The target was an RNA polymerase sigma factor of the sigma-70 family from Alicyclobacillus, possibly a single domain of it.

Target sequence: MDDNEQTALNAWQAGDSTGAEFLLQKYEKLVWKLANKYRHTSLEDAVQEARYALLVAAKAYRSTGGASLLTYLYRSIHGHLRNIMRREWKHEAHCQPRSTEEWLFHWTIDPSAEQTTERFLLRHDMEQWIHNARLSPREKEAMRAVFEDQSLQDLARQHGVSKETCKIWRKRAVQKLRKTYHL

Starting minibinder sequence: SEKVKKIIEKMKKILEEALNSEKPKTLKEVKEKLMEEIFKHGGLTIEEFEILELATKYFLMKYLVLKEIKQ

This is the structural model for those sequences.
Amino acid sequence: MDDNEQTALNAWQAGDSTGAEFLLQKYEKLVWKLANKYRHTSLEDAVQEARYALLVAAKAYRSTGGASLLTYLYRSIHGHLRNIMRREWKHEAHCQPRSTEEWLFHWTIDPSAEQTTERFLLRHDMEQWIHNARLSPREKEAMRAVFEDQSLQDLARQHGVSKETCKIWRKRAVQKLRKTYHL
Amino acid sequence: SEKVKKIIEKMKKILEEALNSEKPKTLKEVKEKLMEEIFKHGGLTIEEFEILELATKYFLMKYLVLKEIKQ
Repeated sequence: MDDNEQTALNAWQAGDSTGAEFLLQKYEKLVWKLANKYRHTSLEDAVQEARYALLVAAKAYRSTGGASLLTYLYRSIHGHLRNIMRREWKHEAHCQPRSTEEWLFHWTIDPSAEQTTERFLLRHDMEQWIHNARLSPREKEAMRAVFEDQSLQDLARQHGVSKETCKIWRKRAVQKLRKTYHL
Repeated sequence: SEKVKKIIEKMKKILEEALNSEKPKTLKEVKEKLMEEIFKHGGLTIEEFEILELATKYFLMKYLVLKEIKQ
């Protein structure tokens, strides 16, 4: 943690809003990345929830907990946005999630110039596997639910079908993925 | 990065242990173990977290497919 960040953190924990403004500016990229990943109604609302979570977490942060500030902020914002998304799935019959294709084929990752071989190989293998499996739209929905940690009950409510129907979608998706596992 | 490679190898071990377990592990249990391994490591950058999150999704997909083979 650099001296300017530590000074801002100390200021915010003492109630000085200039500390909060520095932290929000420094972590703006993190806020937007997580908000974009978990937007469900509007990006603006998700950004505001992420900024709130950042400030609450920063005010509570203690280095004696063993985690860096970045790690603590990431976990806190991620958990907050995920909890909001889960409550909305339970409350609404029709959530407005990102398209199934976005979650399966084109994951939102920072387009910064630095790409590692590990990232490229993982993405390539996953994209090829999903592409070659030729999942139906409903089978893609079942896999999206797995990735977004959405229960089969919530998925069923979202689509107006039984939980058993969603189990069939997932089973078919898994069977297709199994057939193409070694590609 | 060397750090990310080491974490991914440990995550692969966690997947293999879950697949070889006689007691079935839920997807949630496997995900929690993988995330736990990631969060053991201080000093990870945002980019490193994103790579490891992608790896987590990849390993969960493998677990879902391979678990049915063992059953």

Every structure here was computed, and every effect on binding is a call based on how the predicted interface scored, not a measurement.

## Design 1

We began with Glu53Gln and Val65Phe, both in the binder's third helix, and predicted binding was reduced. One change removed a negative charge and the other added an aromatic ring. Neither version had a reliable placement on the target, so contacts could not explain the loss. The starting sequence remained the parent, the best design so far.

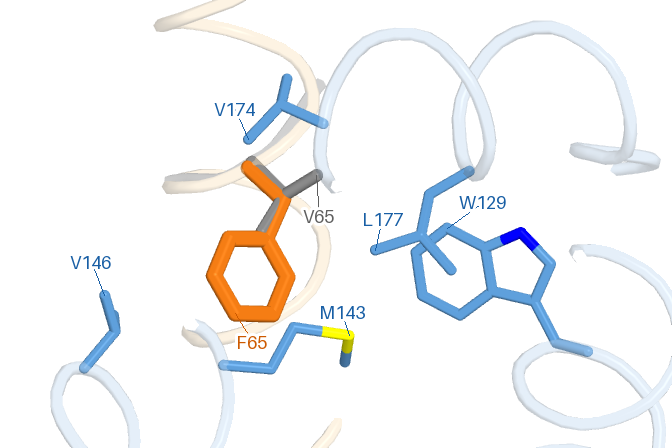
Val65Phe near the target's Trp129, Met143 and Val146, with the old binder overlaid on the new pose, the old side chain gray, the new one orange and target residues blue. These views use one predicted model apiece and draw its polar contacts as dashes; the text counts only contacts that most of the models share.

## Design 2

With Leu44Met, in the binder loop before the third helix, predicted binding was essentially unchanged. One hydrophobic side chain replaced another, more flexibly built, and the docking stayed uncertain. The parent was kept.

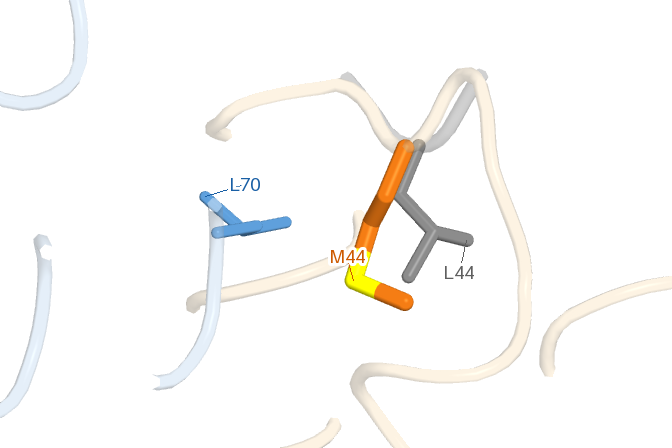
Leu44Met near the target's Leu70, with the old binder overlaid on the new pose.

## Design 3

Tyr58Glu, in the third helix, was expected to reduce affinity. It exchanged a broad aromatic surface for a negative charge, but without a trustworthy pose we could not say which interaction suffered. Tyr58 stayed.

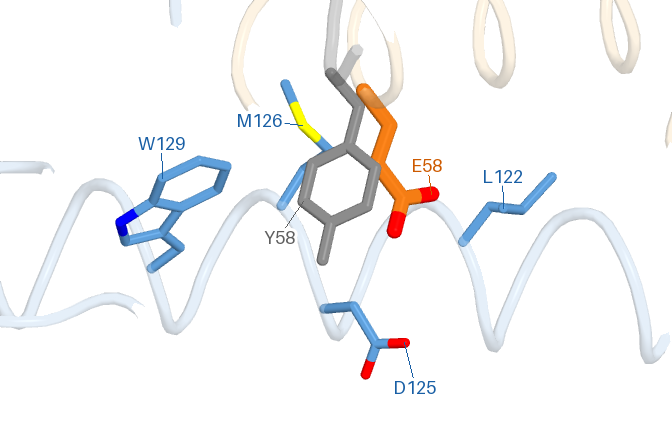
Tyr58Glu with the target's Leu122, Asp125, Met126 and Trp129.

## Design 4

Glu68Tyr made the reverse exchange near the end of that helix, and predicted binding was about the same. The binder still had no well-defined position on the target, and the change was not carried forward.

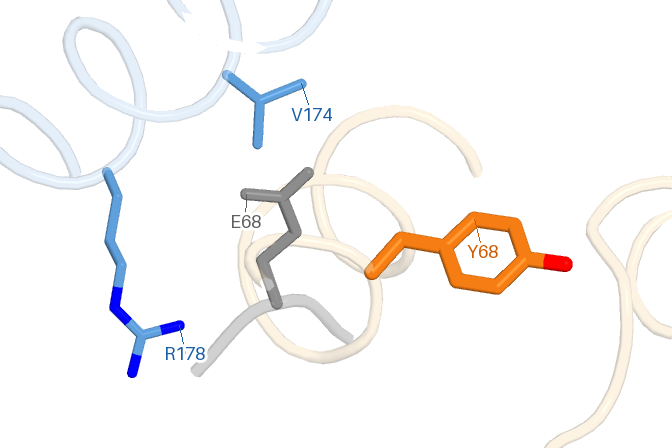
Glu68Tyr with the target's Val174 and Arg178.

## Design 5

Ile51Leu and Lys62Gly together gave a design that was inferior by the score. Both lay in the third helix, where glycine would tend to be destabilizing. That was only a possible cause, since the changes came as a pair and the pose remained unresolved. Both were dropped.

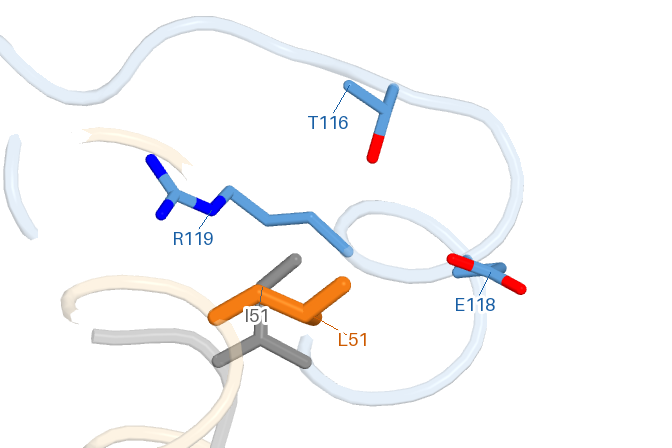
Ile51Leu with the target's Thr116, Glu118 and Arg119.

## Design 6

Phe39Asp, in the binder's second helix, was expected to enhance affinity greatly. Where the phenylalanine version had no dependable pose, the aspartate now formed a salt bridge with the target's Arg75. A carboxylate complements arginine in both charge and hydrogen bonding, and this pairing plausibly helped settle the binder in one orientation. This design became the parent.

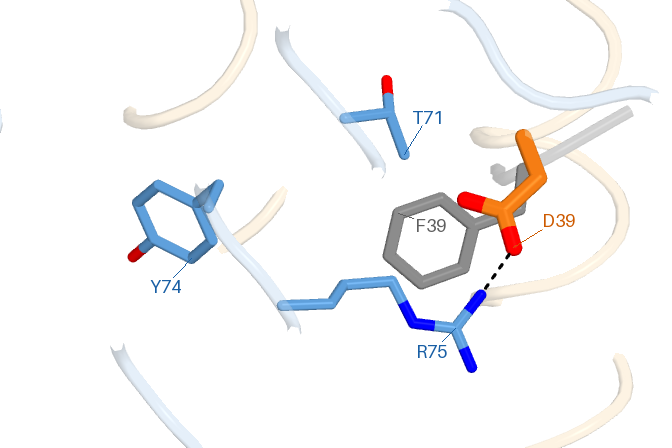
Phe39Asp with the target's Thr71, Tyr74 and Arg75.

## Design 7

Next came Glu47Thr, early in the third helix, and it was expected to be a weaker binder. The glutamate had only grazed the target's Lys33 and Arg119, and the threonine just brushed the target's Ala113. Nearby, the binder's Glu50 lost its salt bridge to the target's Arg119, although it also escaped a close approach to the like-charged Asp110.

Even a lightly touching acid may have been useful beside these basic residues. We retained Glu47.

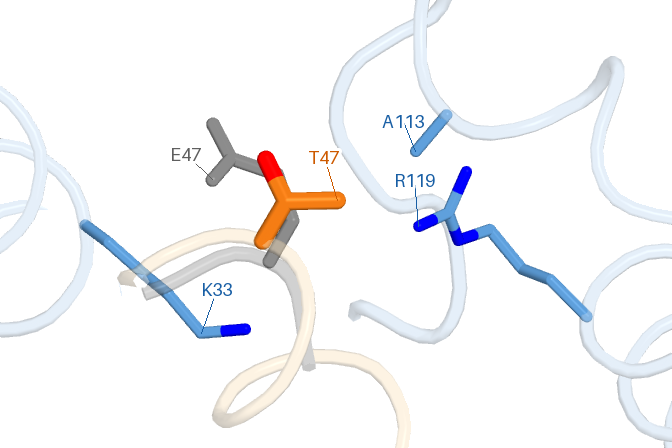
Glu47Thr with the target's Lys33, Ala113 and Arg119.

## Design 8

Leu54Phe, in the middle of the third helix, improved predicted binding. Leucine had rested against the target's Leu122 and Met126. Phenylalanine kept both and also reached Trp107, Arg123 and Phe147, suggesting that this largely hydrophobic patch had room for a bigger, aromatic side chain.

The surroundings adjusted too. The binder's Val4 and Ile8 met the target's Glu118, and its Glu50 gained a hydrogen bond to the target's Tyr74, while binder residues 57, 58 and 61 gave up some packing. Phe54 joined Asp39 in the parent.

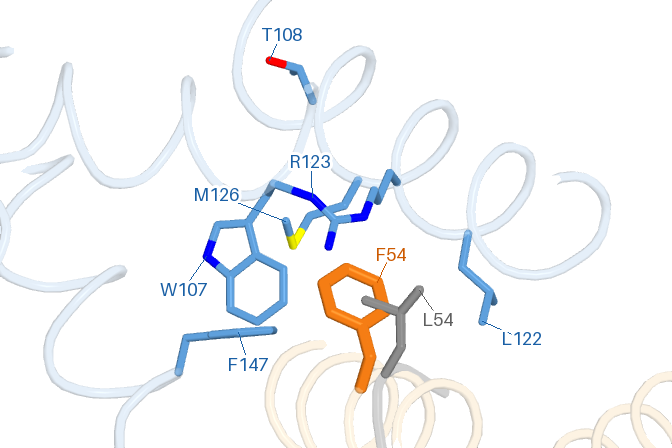
Leu54Phe with the target's Trp107, Leu122, Arg123, Met126 and Phe147.

## Design 9

The third-helix pair Phe49Tyr and Glu50Met was expected to lower affinity. Phe49 had lain against the target's Thr71, Tyr74 and Arg75, and tyrosine kept only the first two. Glu50 had made a salt bridge to the target's Lys33 and a hydrogen bond to Tyr74, whereas methionine merely touched Tyr74. The binder's Glu53 also lost its salt bridge to the target's Arg75.

The missing polar interactions offered a likely explanation, though we could not divide the blame between the changes. Neither was kept.

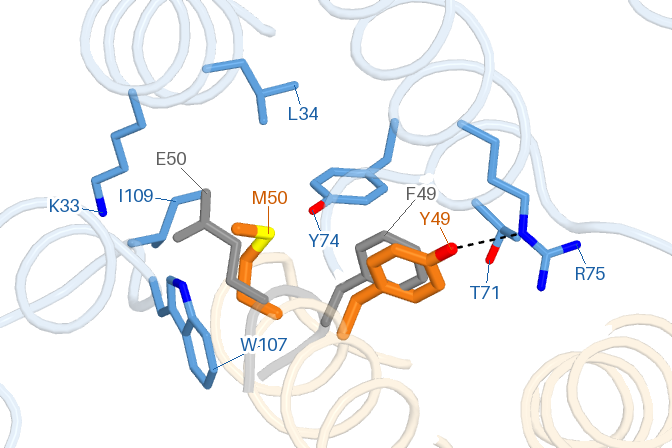
Phe49Tyr and Glu50Met with the target's Lys33, Thr71, Tyr74 and Arg75.

## Design 10

Lys70Asn, at the binder's C-terminal end, left predicted binding about where it was. Neither side chain made a lasting contact with the target, which fitted the lack of effect. The parent stood.

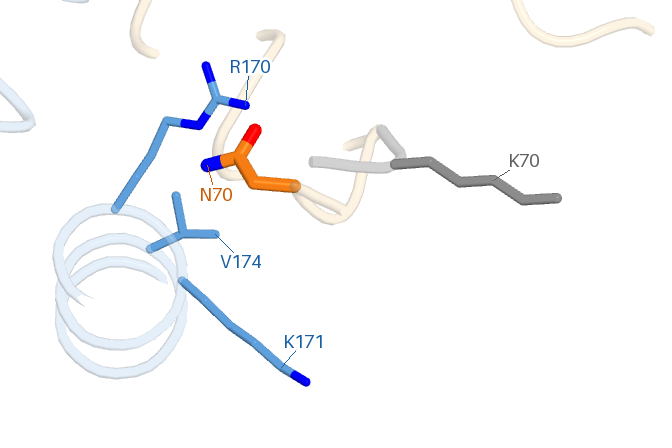
Lys70Asn near the target's Arg170, Lys171 and Val174, with the old binder overlaid on the new pose.

## Design 11

Combining Leu44Val in the loop with Met61Gln in the third helix gave what was expected to be a much weaker binder. Position 44 scarcely touched the target's Leu70 in either form. Met61, however, had nestled against the target's Met126, Trp129 and Met143, and glutamine exchanged all of these for Phe147. The pose shifted, and the binder's Phe54 lost the target's Met126 and Phe147.

A polar amide probably suited this greasy surface poorly, although the pair did not isolate that effect. Both changes were discarded.

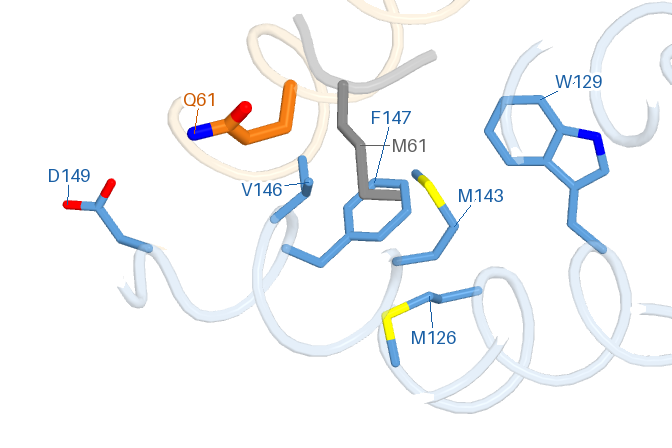
Met61Gln with the target's Met126, Trp129, Met143 and Phe147.

## Design 12

For Glu47Asp with Ile51Asn, a turn apart in the third helix, predicted binding was reduced. In this parent Glu47 formed a salt bridge with the target's Lys33, and aspartate preserved it. Asparagine, like isoleucine, lay against the target's Arg119.

These direct contacts therefore did not explain the result. Elsewhere, amid some new packing, the binder's Glu50 lost its hydrogen bond to the target's Tyr74, Glu53 its salt bridge to Arg75, and Phe54 its contact with Phe147. Small displacements of neighbors may have been responsible, and we stayed with the parent.

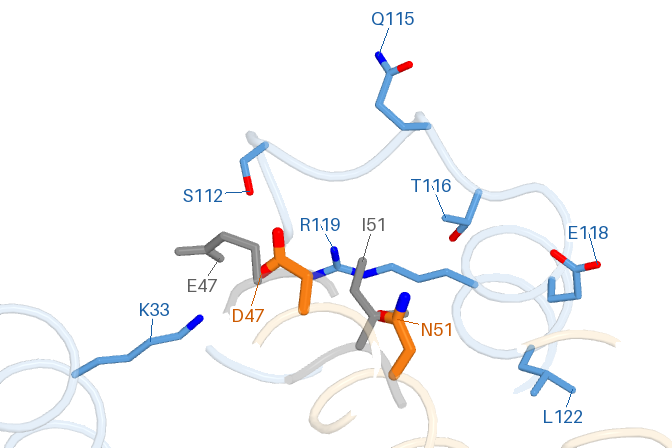
Glu47Asp and Ile51Asn with the target's Lys33, Thr116 and Arg119.

## Design 13

Met35Asn in the second helix, together with Ile51Ala in the third, was superior by the score. Methionine had simply leaned on the target's Arg75, while asparagine kept that contact and added a hydrogen bond. Alanine retained isoleucine's contact with the target's Arg119 and also met Thr116. The binder's Phe54 gained the target's Arg119, Tyr58 regained Leu122, and Ser1 made a backbone hydrogen bond with Glu118, while Lys62 lost a salt bridge to Asp125.

The extra bond to Arg75, a closer fit allowed by the small alanine, or both could have helped. The two changes entered the parent together.

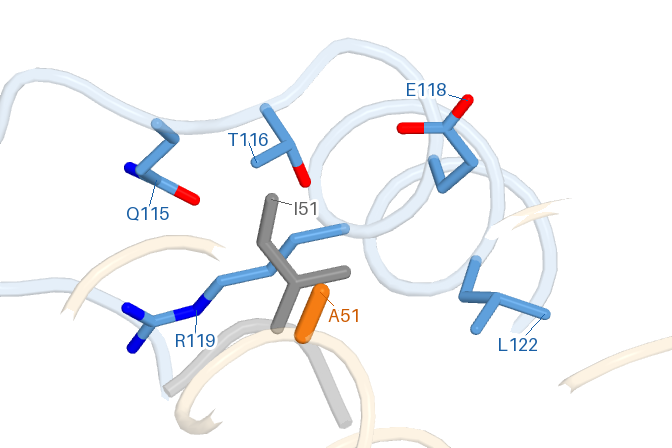
Ile51Ala with the target's Thr116, Glu118, Arg119 and Leu122.

## Design 14

Ile38Glu in the second helix and Lys57Glu in the third were expected to reduce affinity sharply. Position 38 remained at the fringe of the target's Arg75. Lys57 had lain along the target's Phe147 and paired with Glu148, but glutamate instead paired with Arg98 and touched Trp107. The pose moved, and the binder's Asn35 lost its hold on the target's Arg75.

Reversing the charge beside Glu148 was a plausible cause, with the contribution of Ile38Glu unknown. The new salt bridge did not rescue the design, and the parent was retained.

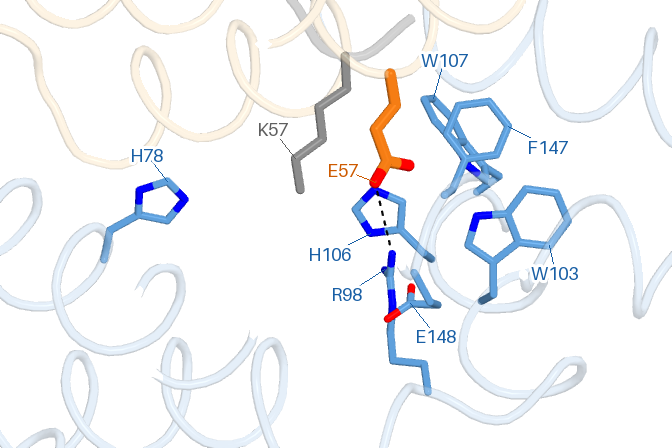
Lys57Glu with the target's Arg98, Trp107, Phe147 and Glu148.

## Design 15

With Met61Asn alone, predicted binding fell steeply. Methionine had contacted the target's Met126, Trp129, Met143 and Val146. Asparagine touched Val146 and Phe147 and hydrogen-bonded to the Val146 backbone, but left the rest of the patch. The binder's Phe54 again lost the target's Met126.

This single change supported the reading of design 11: position 61 seemed to need a long hydrophobic side chain, for which a hydrogen bond was a poor substitute. Met61 stayed.

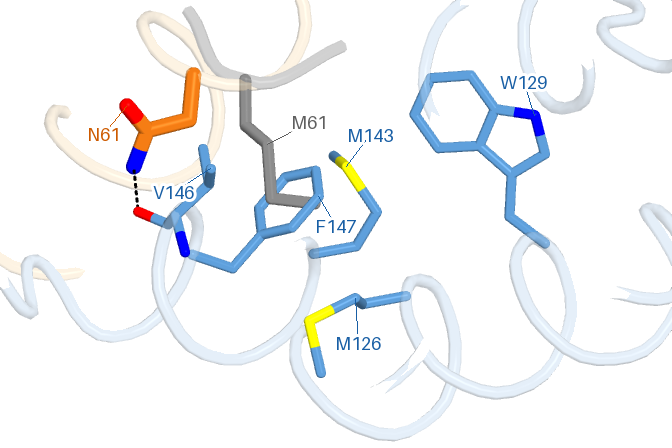
Met61Asn with the target's Met126, Trp129, Met143, Val146 and Phe147.

## Design 16

The single change Lys57Asp produced a design that was far inferior by the score. Lysine's packing against the target's Phe147 and salt bridge with Glu148 gave way to packing and a hydrogen bond with Trp107. The binder's Phe54, Tyr58 and Phe59 also lost contact with the target's Phe147, Trp129 and Leu122, respectively.

Both acids tried at 57 had now abandoned the same partners. Lysine apparently fitted because it offered a hydrocarbon stem to the ring and a positive tip to the carboxylate. It was kept.

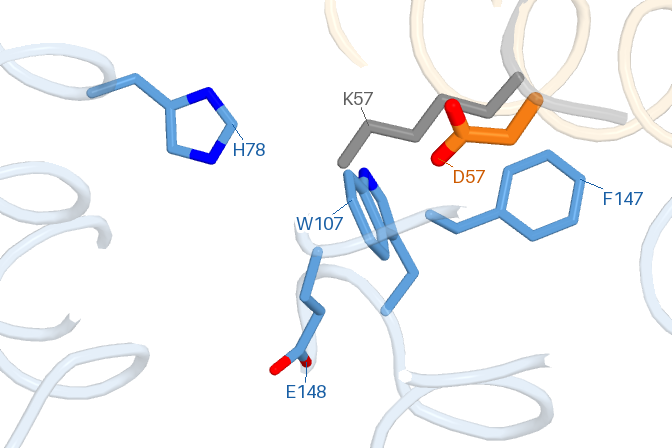
Lys57Asp with the target's Trp107, Phe147 and Glu148.

## Design 17

Leu64Tyr, late in the third helix, left predicted binding essentially unchanged. Leucine had touched the target's Val146. Tyrosine kept that contact, reached Val174 and Arg170, and hydrogen-bonded to the arginine, while the binder's Val65 lost contact with the target's Arg178. The added contacts brought no clear benefit, and the change was not adopted.

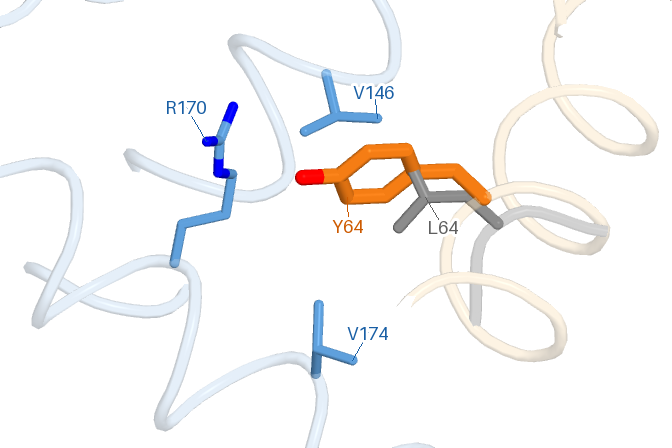
Leu64Tyr with the target's Val146, Arg170 and Val174.

## What the predictions favored

The best overall was design 13, carrying Met35Asn, Phe39Asp, Ile51Ala and Leu54Phe. It had a confidently modelled interface and was expected to be a much stronger binder than the start.

Final sequence: SEKVKKIIEKMKKILEEALNSEKPKTLKEVKEKLNEEIDKHGGLTIEEFEALEFATKYFLMKYLVLKEIKQ

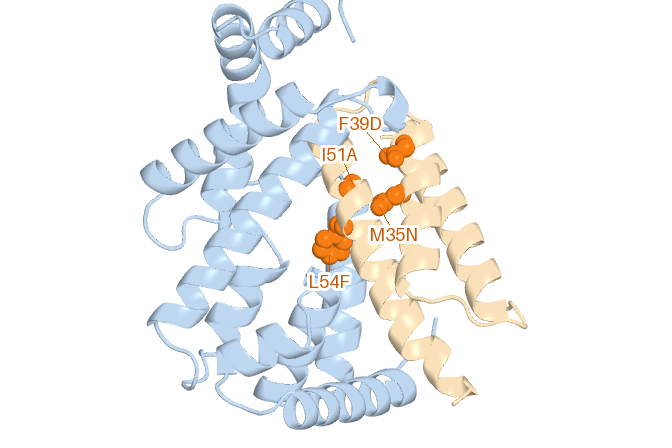
The whole final complex, with the target pale blue, the binder pale orange and side chains that differ from the start as orange spheres.

The predictions favored a hydrophobic face on the binder's third helix, with aromatic Phe54 against the target's Leu122, Met126 and Phe147, and long, nonpolar Met61 against Met126, Trp129, Met143 and Val146. The binder's Tyr58 and Val65 extended this face across the target's Trp129. Small Ala51 fitted beside the target's Thr116 and Arg119, though its benefit was never separated from that of Asn35.

Around that face, they favored matched charges. The binder's Asp39, which brought the largest gain, joined Asn35 and Glu53 around the target's Arg75. Its Glu47 and Glu50 faced the target's Lys29, Lys33 and Arg119, while its Lys57 supplied a positive partner for the target's Glu148.

Extra bulk at binder position 64 and a swap at 70 made little difference. The things to avoid, by these predictions, were a polar amide at 61, an acid at 57, and probably the loss of negative charge at 47 or 50.